# Interface mutations in a nanobody modelled against an HpcH/HpaI aldolase

A single glutamate stood out among the lysines, arginines and nonpolar side chains of a mostly helical site on the target, an HpcH/HpaI aldolase from Alphaproteobacteria. A 119-residue nanobody was varied against this site. All structures were generated by a model, and their effects on binding were predicted rather than measured.

Target sequence: MSTFNKREEGFENKFAHDEELRFKANARRNKLLGLWAAEKLGLSGDKAEDYAKEVVRADFEEPGHEDVFRKIRGDFDAAGVDQSDHQIRRTMDELLQTAVQQIQTGG

Starting nanobody: EVQLVESGGGVVQPGRSLRLSCAASGFSIFWYIMSWVRQAPGKGLEWIGDIGLYPNPNYNPSLKSLVTISRDDSTNTLYLQMNSLRAEDTAIYYCAKGKEFDNREIDLWGKGTLVTVSS

Computed backbone of the complex, before any changes:
């Protein structure tokens, strides 16, 4: 049980674990969102994966998720993708719920 | 093809430093927890540490002051910096891939690189 035991502390580890779970959920959501947006942009394979990384990196730079929204909005506008602000935000919310479910079920 | 290839091993004098590389192909290390593990002659596997998307690296407490794990996503390469090497650090060093950024269970191993610290 090598390095995987770092979560054994009491209340303080529970607090750190909850914060780690929130990070994992947001990171997974941003991967799913980036792949979704890449599809709308006509990207596939390595290009879609690279786009998803850009989306994940955008969320690291500032608190909140408006930088992710603005990146997708701007990329869609530049490419002529017909998705409204509401459709993008709805997808962000739905994919966050999907990400939480995947983490809680191990996949 | 999905694989991990370690390099940078060799013979080194005690007290010196050495940096190992692990080149990944067929997948992006960005999405996974990546680990370094070593096996000294006649011994079992010893976990050195791992690095995921965030937070930053975790280390075996007994090795923490001697090693640094880093990665370069643009070259898809994992690194292990080892300092103040001792004879007991002689081992085959492996890099390993976890199943996901939230799952440390290893599902791919490299072939290893031998480090010999001559005392």
């Amino acid at each position: 049980m090598s390095t995987f035991n770092k979560r054994e502390e009491g209340f303080e580890n529970k607090f750190a674990h909850d914060e780690e779970l929130r990070f994992k959920a947001n990171a997974r959501r941003n991967k799913l969102l980036g792949l979704w947006a890449a599809e709308k942009l006509g990207l596939s394979g390595d290009k879609a994966e690279d786009y998803a990384k850009e989306v994940v990196r955008a969320d690291f730079e500032e608190p909140g998720h408006e930088d992710v929204f603005r990146k997708i909005r701007g990329d869609f506008d530049a490419a002529g993708v017909d998705q409204s602000d509401h459709q993008i935000r709805r997808t962000m919310d739905e994919l966050l719920q999907t990400a939480v479910q995947q983490i809680q079920t191990g996949g | 093809e999905v694989q991990l290839v370690e390099s940078g091993g060799g013979v080194v004098q005690p007290g010196r430093s050495l940096r190992l590389s692990c080149a990944a192909s067929g997948f992006s290390i960005f999405w996974y927890i990546m680990s370094w593990v070593r096996q000294a002659p006649g011994k079992g596997l010893e976990w050195i540490g791992d690095i995921g998307l965030y937070p930053n690296p975790n280390y075996n407490p007994s090795l923490k002051s001697l090693v640094t794990i880093s990665r370069d996503d643009s070259t898809n390469t994992l690194y292990l910096q080892m300092n103040s090497l001792r004879a007991e650090d002689t081992a085959i060093y492996y890099c390993a891939k976890g199943k996901e950024f939230d799952n440390r269970e290893i599902d791919l191993w490299g072939k290893g690189t031998l480090v010999t610290v001559s005392s």

Residues were numbered sequentially along each chain, without an antibody numbering scheme. In the starting model, the binder's first recognition loop, CDR1, met that glutamate, Glu49, and the target helix running on to Arg57. CDR2 lay against target Phe23 and Phe60, while CDR3 faced target Lys24, Ala27, Arg28 and Lys31. Each mutant was made from and compared with the baseline, the best design up to that point, and only improvements were carried forward.

## Ser28Thr + Trp31Gln

The Ser28Thr + Trp31Gln mutant was predicted to be far less able to bind the target. In CDR1, Ser28 had hydrogen-bonded to target Lys53, while Trp31 had rested against target Lys31, Glu49, Ala52, Lys53 and Val56 and hydrogen-bonded to Glu49. The mutant could not be placed reliably. Loss of the broad indole ring was a plausible cause, although the two mutations were not separated.

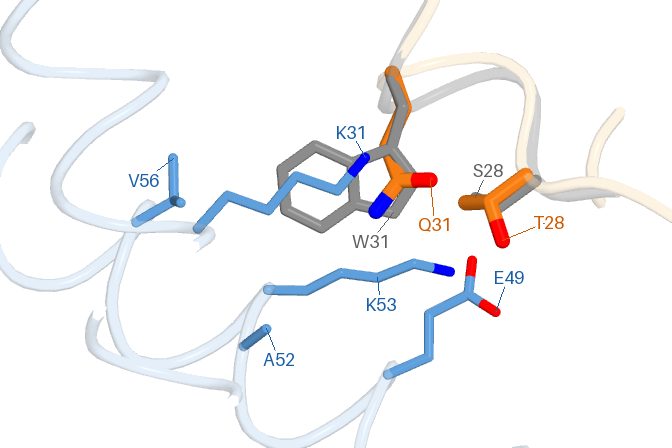
Ser28Thr + Trp31Gln laid onto the earlier pose, with old side chains gray, new ones orange and target Lys31, Glu49, Ala52, Lys53 and Val56 blue. The close-ups each come from a single predicted structure, whose polar contacts are dashed; a bond that most other predictions lack is treated as absent in the text.

## Arg104Glu

With Arg104Glu, affinity was expected to increase, and this mutant became the baseline. Arg104 in CDR3 had only grazed target Glu20, and the glutamate found no steady partner. The pose shifted, and binder Asp102 lost its salt bridge to target Arg28. An acidic side chain may have suited the generally basic site, but the direct contacts did not explain the gain.

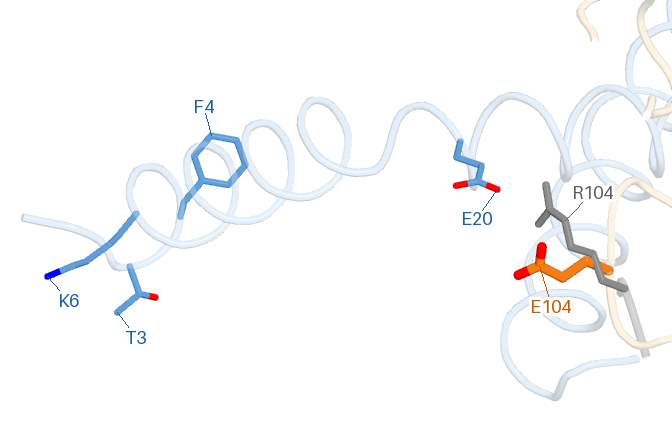
Arg104Glu with target Thr3, Phe4, Lys6 and Glu20.

## Glu100Gly

Glu100Gly made for a worse predicted binder. Glu100 in CDR3 had formed a salt bridge with target Lys31, whereas glycine, lacking a side chain, held no lasting contact. The binder shifted and its Asp102 regained the bridge to target Arg28, which apparently did not compensate.

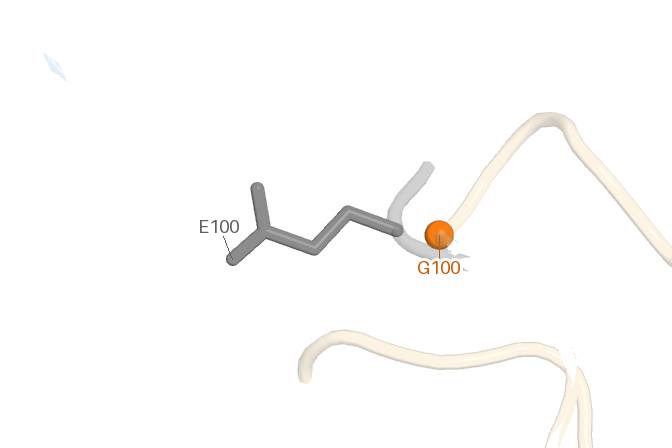
Glu100Gly with the old binder laid onto the new pose and no target residue near enough to draw.

## Glu100Trp

The modelled complex suggested that Glu100Trp loosened binding relative to the baseline. Tryptophan lay against target Arg28 and Lys31 but could not replace the salt bridge, and neighbouring binder Phe101 lost contact with that lysine. Pairing the charge seemed to matter more here than covering surface.

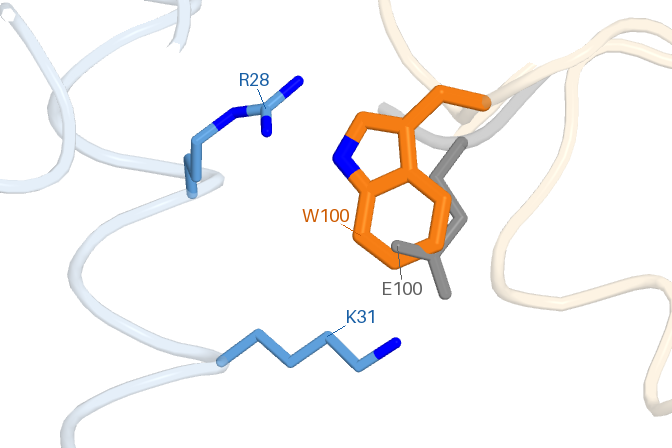
Glu100Trp beside target Arg28 and Lys31, with the old binder laid onto the new pose.

## Trp31Phe

The Trp31Phe mutation was predicted to leave the nanobody much less able to bind. No dependable pose emerged. Phenylalanine is aromatic, but it is smaller than tryptophan and lacks the ring NH that can donate a hydrogen bond to target Glu49. Aromatic character alone therefore appeared insufficient at this CDR1 position.

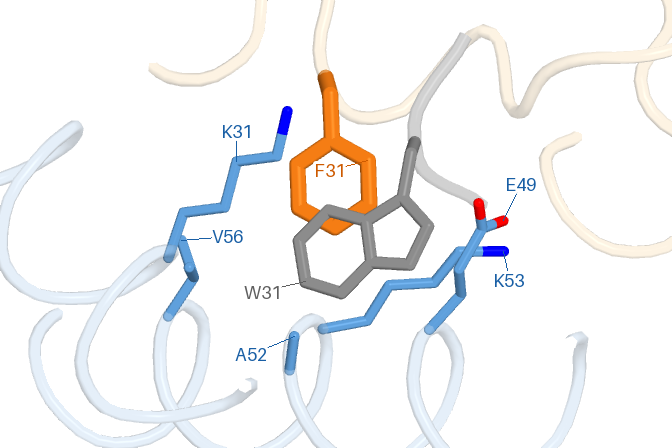
Trp31Phe among target Lys31, Glu49, Ala52, Lys53 and Val56.

## Glu100Asp

After Glu100Asp, computed affinity decreased. The negative charge remained, but the pose shifted and the aspartate paired with target Arg28 instead of Lys31. Together with the glycine and tryptophan mutants, this implied that the position needed an acid long enough to reach the lysine.

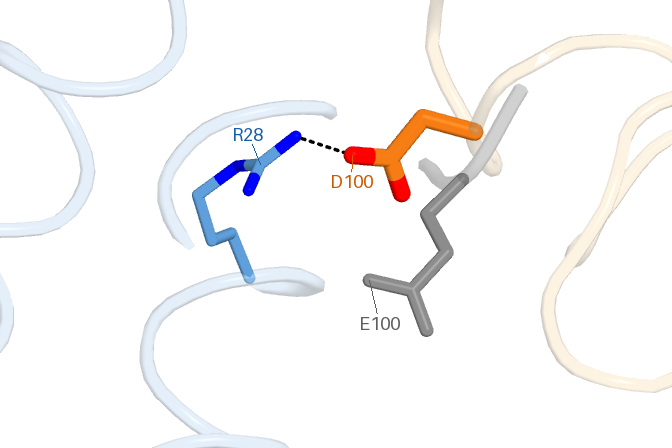
Glu100Asp beside target Arg28, with the old binder laid onto the new pose.

## Phe30Trp

Phe30Trp gave a far worse binder in the predictions. Phe30 in CDR1 had lain across target Lys53, Val56 and Arg57, where a valine and the hydrocarbon stems of two basic residues offered a nonpolar surface. The mutant's placement was uncertain, so a poor fit of the larger ring could only be inferred.

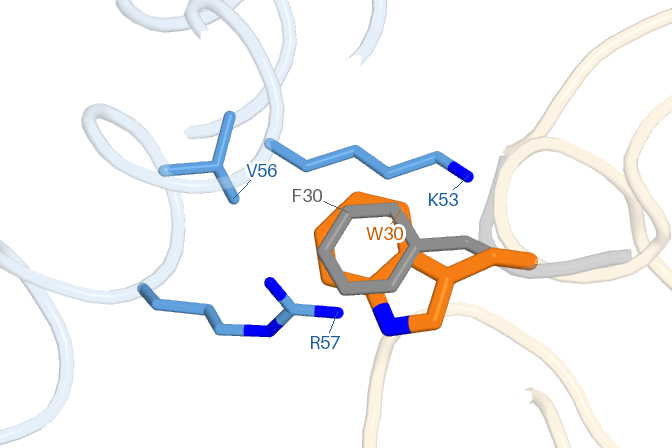
Phe30Trp with target Lys53, Val56 and Arg57.

## Ser28His

Modelling indicated that Ser28His weakened binding. Histidine kept the serine's hydrogen bond to target Lys53 and added packing against target Glu49 and Lys53, while binder Asp102 recovered its salt bridge to target Arg28. These contacts did not account for the decline, and they showed that a more extensive interface need not rank higher.

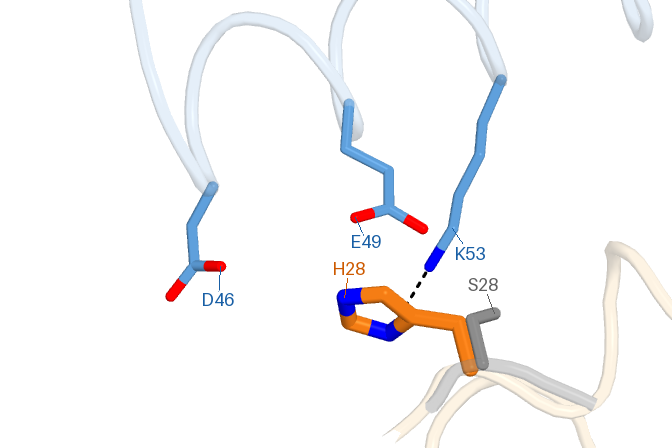
Ser28His with target Asp46, Glu49 and Lys53.

## Phe30Asn

The Phe30Asn mutant was expected to bind far more poorly than the baseline. A small polar amide replaced the ring that had covered target Lys53, Val56 and Arg57, and the model found no convincing arrangement. Since tryptophan had also fared badly, both the size and the nonpolar character of phenylalanine seemed important.

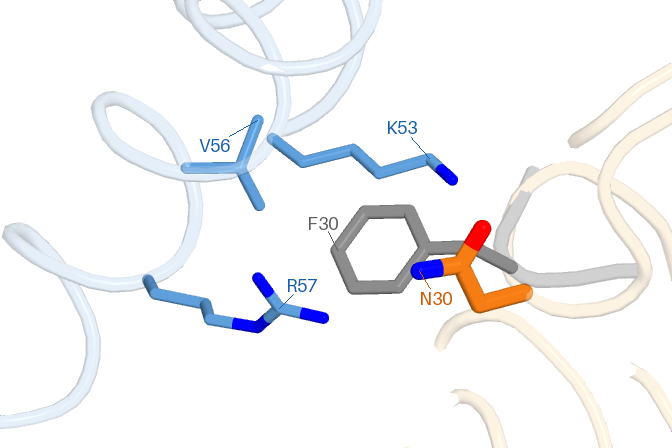
Phe30Asn laid onto the earlier pose beside target Lys53, Val56 and Arg57.

## Trp31Glu

With Trp31Glu, predicted affinity fell sharply. The complex was too uncertain for new contacts to be assigned. Although target Lys31 and Lys53 might have attracted a carboxylate, glutamate could hardly cover target Ala52 and Val56 as the indole had, and it would have brought a like charge near target Glu49.

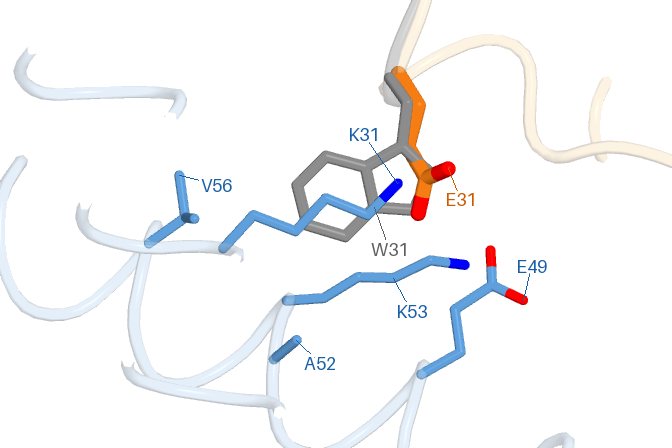
Trp31Glu laid onto the earlier pose among target Lys31, Glu49, Ala52, Lys53 and Val56.

## Asp102Glu

Asp102Glu made for an essentially unchanged predicted binder and was not retained. In this baseline, Asp102 of CDR3 only brushed target Phe23 and Lys24. Glutamate did likewise and just reached target Ala27, with which binder Phe101 lost contact. Lengthening a loosely engaged acid apparently mattered little.

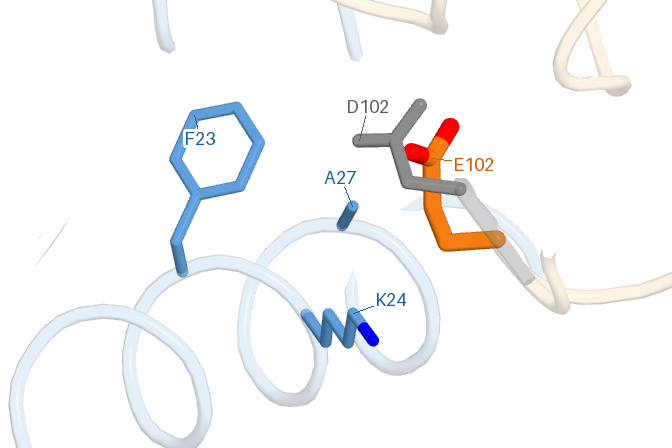
Asp102Glu near target Phe23, Lys24 and Ala27, with the old binder laid onto the new pose.

## Phe30Val + Tyr54Phe

The model suggested that Phe30Val + Tyr54Phe greatly loosened binding. The pair removed the CDR1 phenyl ring and the hydroxyl of Tyr54, a CDR2 residue that had rested on target Phe23, Ala27 and Phe60. No trustworthy pose resulted. The outcome was consistent with the sensitivity of binder position 30, but neither mutation was tested alone.

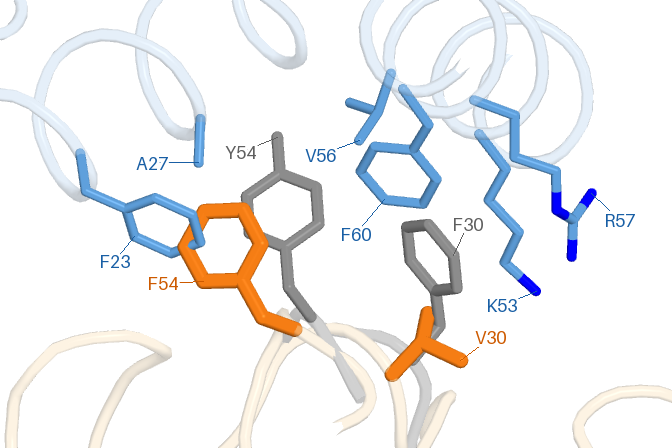
Phe30Val + Tyr54Phe laid onto the earlier pose with target Phe23, Ala27, Lys53, Val56, Arg57 and Phe60.

## Phe101Ile + Glu105Thr

The Phe101Ile + Glu105Thr mutant was predicted to be better able to bind, and both CDR3 mutations entered the baseline. Phe101 had contacted target Ala27, Arg28 and Lys31, of which isoleucine kept only Ala27. Thr105 lightly touched target Thr3, whereas Glu105 had lacked a steady partner.

Elsewhere, binder Leu53 gained contact with target Phe60, and binder Asp102 settled against target Arg28 and formed a salt bridge with it. The benefit may thus have come from better seating of other residues, though it could not be assigned to either mutation.

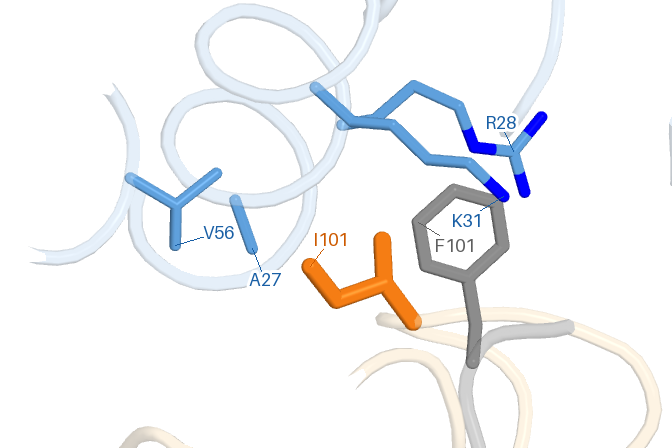
Phe101Ile with target Ala27, Arg28, Lys31 and Val56.

## Trp31Phe + Asp102Tyr

For Trp31Phe + Asp102Tyr, affinity was expected to drop steeply. Phe31 still met target Lys31, Ala52 and Lys53 but lost Val56 and Glu49, including the hydrogen bond. Tyr102 preserved packing against target Lys24, Arg28 and Ile103, exchanging the salt bridge for hydrogen bonds to Arg28 and the backbone of target Gly107. The shifted pose also put binder Glu104 near the like charge of target Glu8. Trp31Phe alone had been very unfavourable in an earlier baseline, so the tyrosine's share remained unclear.

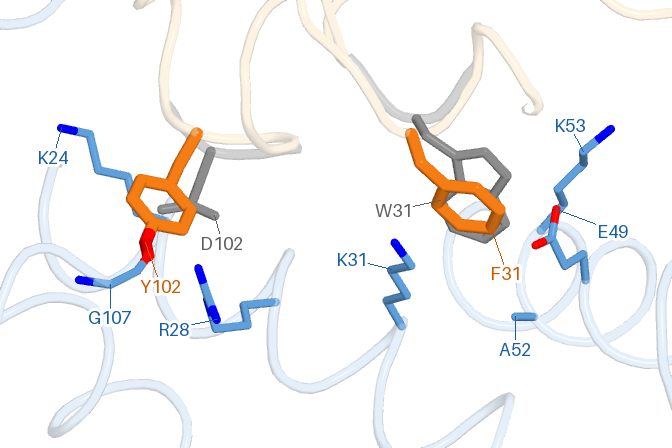
Trp31Phe + Asp102Tyr with target Lys24, Arg28, Lys31, Glu49, Ala52, Lys53 and Gly107.

## Asn103Thr

Asn103Thr produced a poorer binder in the calculations. Neither side chain made a steady contact with the target, but adjacent binder Asp102 lost its packing against target Arg28. The branched threonine may have altered the shape of CDR3 and so acted through its neighbour.

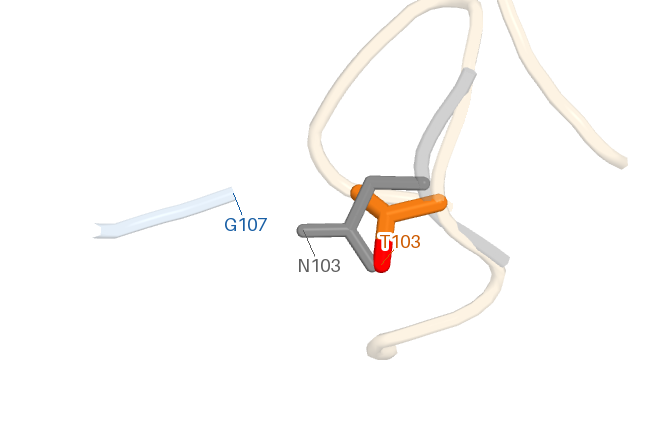
Asn103Thr near target Gly107.

## Tyr54Val

The modelled complex suggested that Tyr54Val left binding about the same, and tyrosine was kept. Valine maintained contact with target Phe23 but gave up Ala27 and Phe60. A smaller nonpolar group seemed adequate in this baseline, although the contacts did not reveal why the lost packing cost so little.

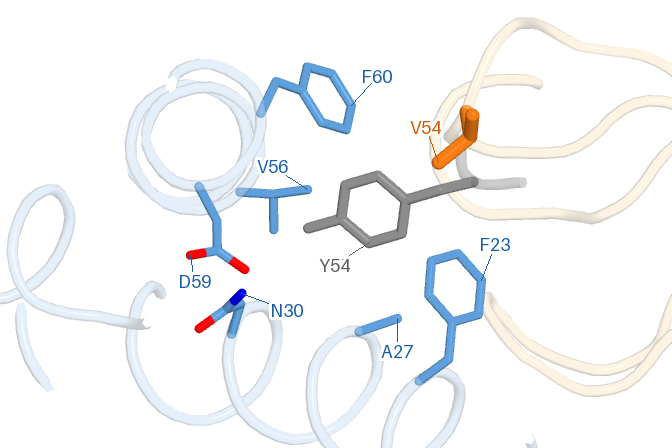
Tyr54Val with target Phe23, Ala27, Asn30, Val56, Asp59 and Phe60.

## Leu53Val

The Leu53Val mutation was predicted to leave the nanobody far better able to bind, and it was carried forward. Leu53 in CDR2 had touched target Val56 and Phe60, while valine touched only Val56. However, binder Tyr54 and Ile101 now also reached target Val56, and binder Glu104 formed a salt bridge with target Lys24. The shorter side chain may have let CDR2 and CDR3 settle more closely onto the helices.

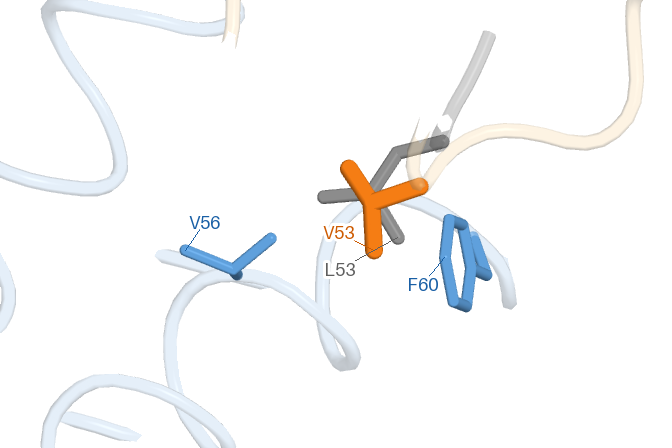
Leu53Val beside target Val56 and Phe60.

## Asp102Lys

With Asp102Lys, computed affinity decreased greatly. Aspartate had lain against target Lys24, Arg28 and Ile103 and formed a salt bridge with Arg28, whereas lysine contacted only target Gly106. As the pose shifted, binder Val53 moved from target Val56 to Ala27, and binder Tyr54 lost hydrogen bonds to target Asn30 and the Val56 backbone. Repulsion from the basic patch probably caused this disturbance, which extended into CDR2.

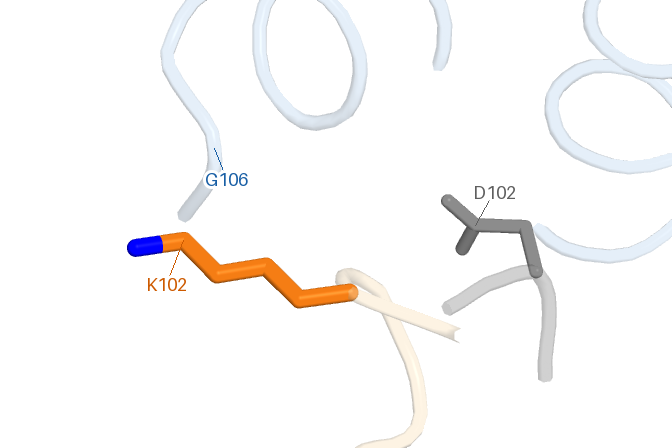
Asp102Lys near target Gly106, with the old binder laid onto the new pose.

## Leu53Val + Phe101Ile + Arg104Glu + Glu105Thr

The best design of the series carried Leu53Val + Phe101Ile + Arg104Glu + Glu105Thr. It ranked far above the start in predicted binding, and its interface was modelled with confidence.

Final nanobody: EVQLVESGGGVVQPGRSLRLSCAASGFSIFWYIMSWVRQAPGKGLEWIGDIGVYPNPNYNPSLKSLVTISRDDSTNTLYLQMNSLRAEDTAIYYCAKGKEIDNETIDLWGKGTLVTVSS

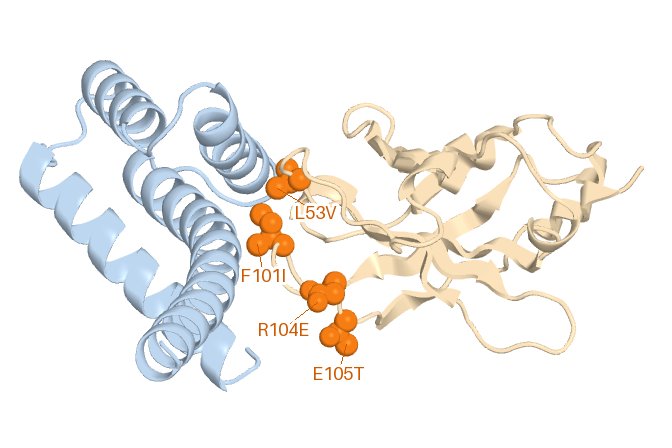
The whole final complex, with the target pale blue, the binder pale orange and side chains that differ from the start as orange spheres.

## What the predictions favoured

In CDR1, the predictions favoured two particular aromatic residues: Phe30 across target Lys53, Val56 and Arg57, and Trp31 combining broad packing with a hydrogen bond to target Glu49. Every mutant that altered either fared far worse, even when another aromatic ring was supplied. Nearby, the small Ser28 was preferred to histidine as a partner for target Lys53.

In CDR3, acids matched the target's basic helix. Binder Glu100 paired with target Lys31, Asp102 with Arg28 and, in the final model, Glu104 with Lys24. Position 100 appeared to need glutamate's length as well as its charge, whereas position 102 had accepted either acid while loosely engaged.

Between these regions, compact nonpolar side chains gathered around target Val56. Binder Val53 was strongly preferred to leucine, while Ile101 was supported only jointly with Thr105. Binder Tyr54 supplied packing and hydrogen bonds, although valine had been tolerated there in an earlier baseline. The changes to avoid, by these predictions, were replacing Phe30 or Trp31, shortening or neutralising Glu100, placing a positive charge at position 102, and exchanging Asn103 for threonine despite its lack of steady contact with the target.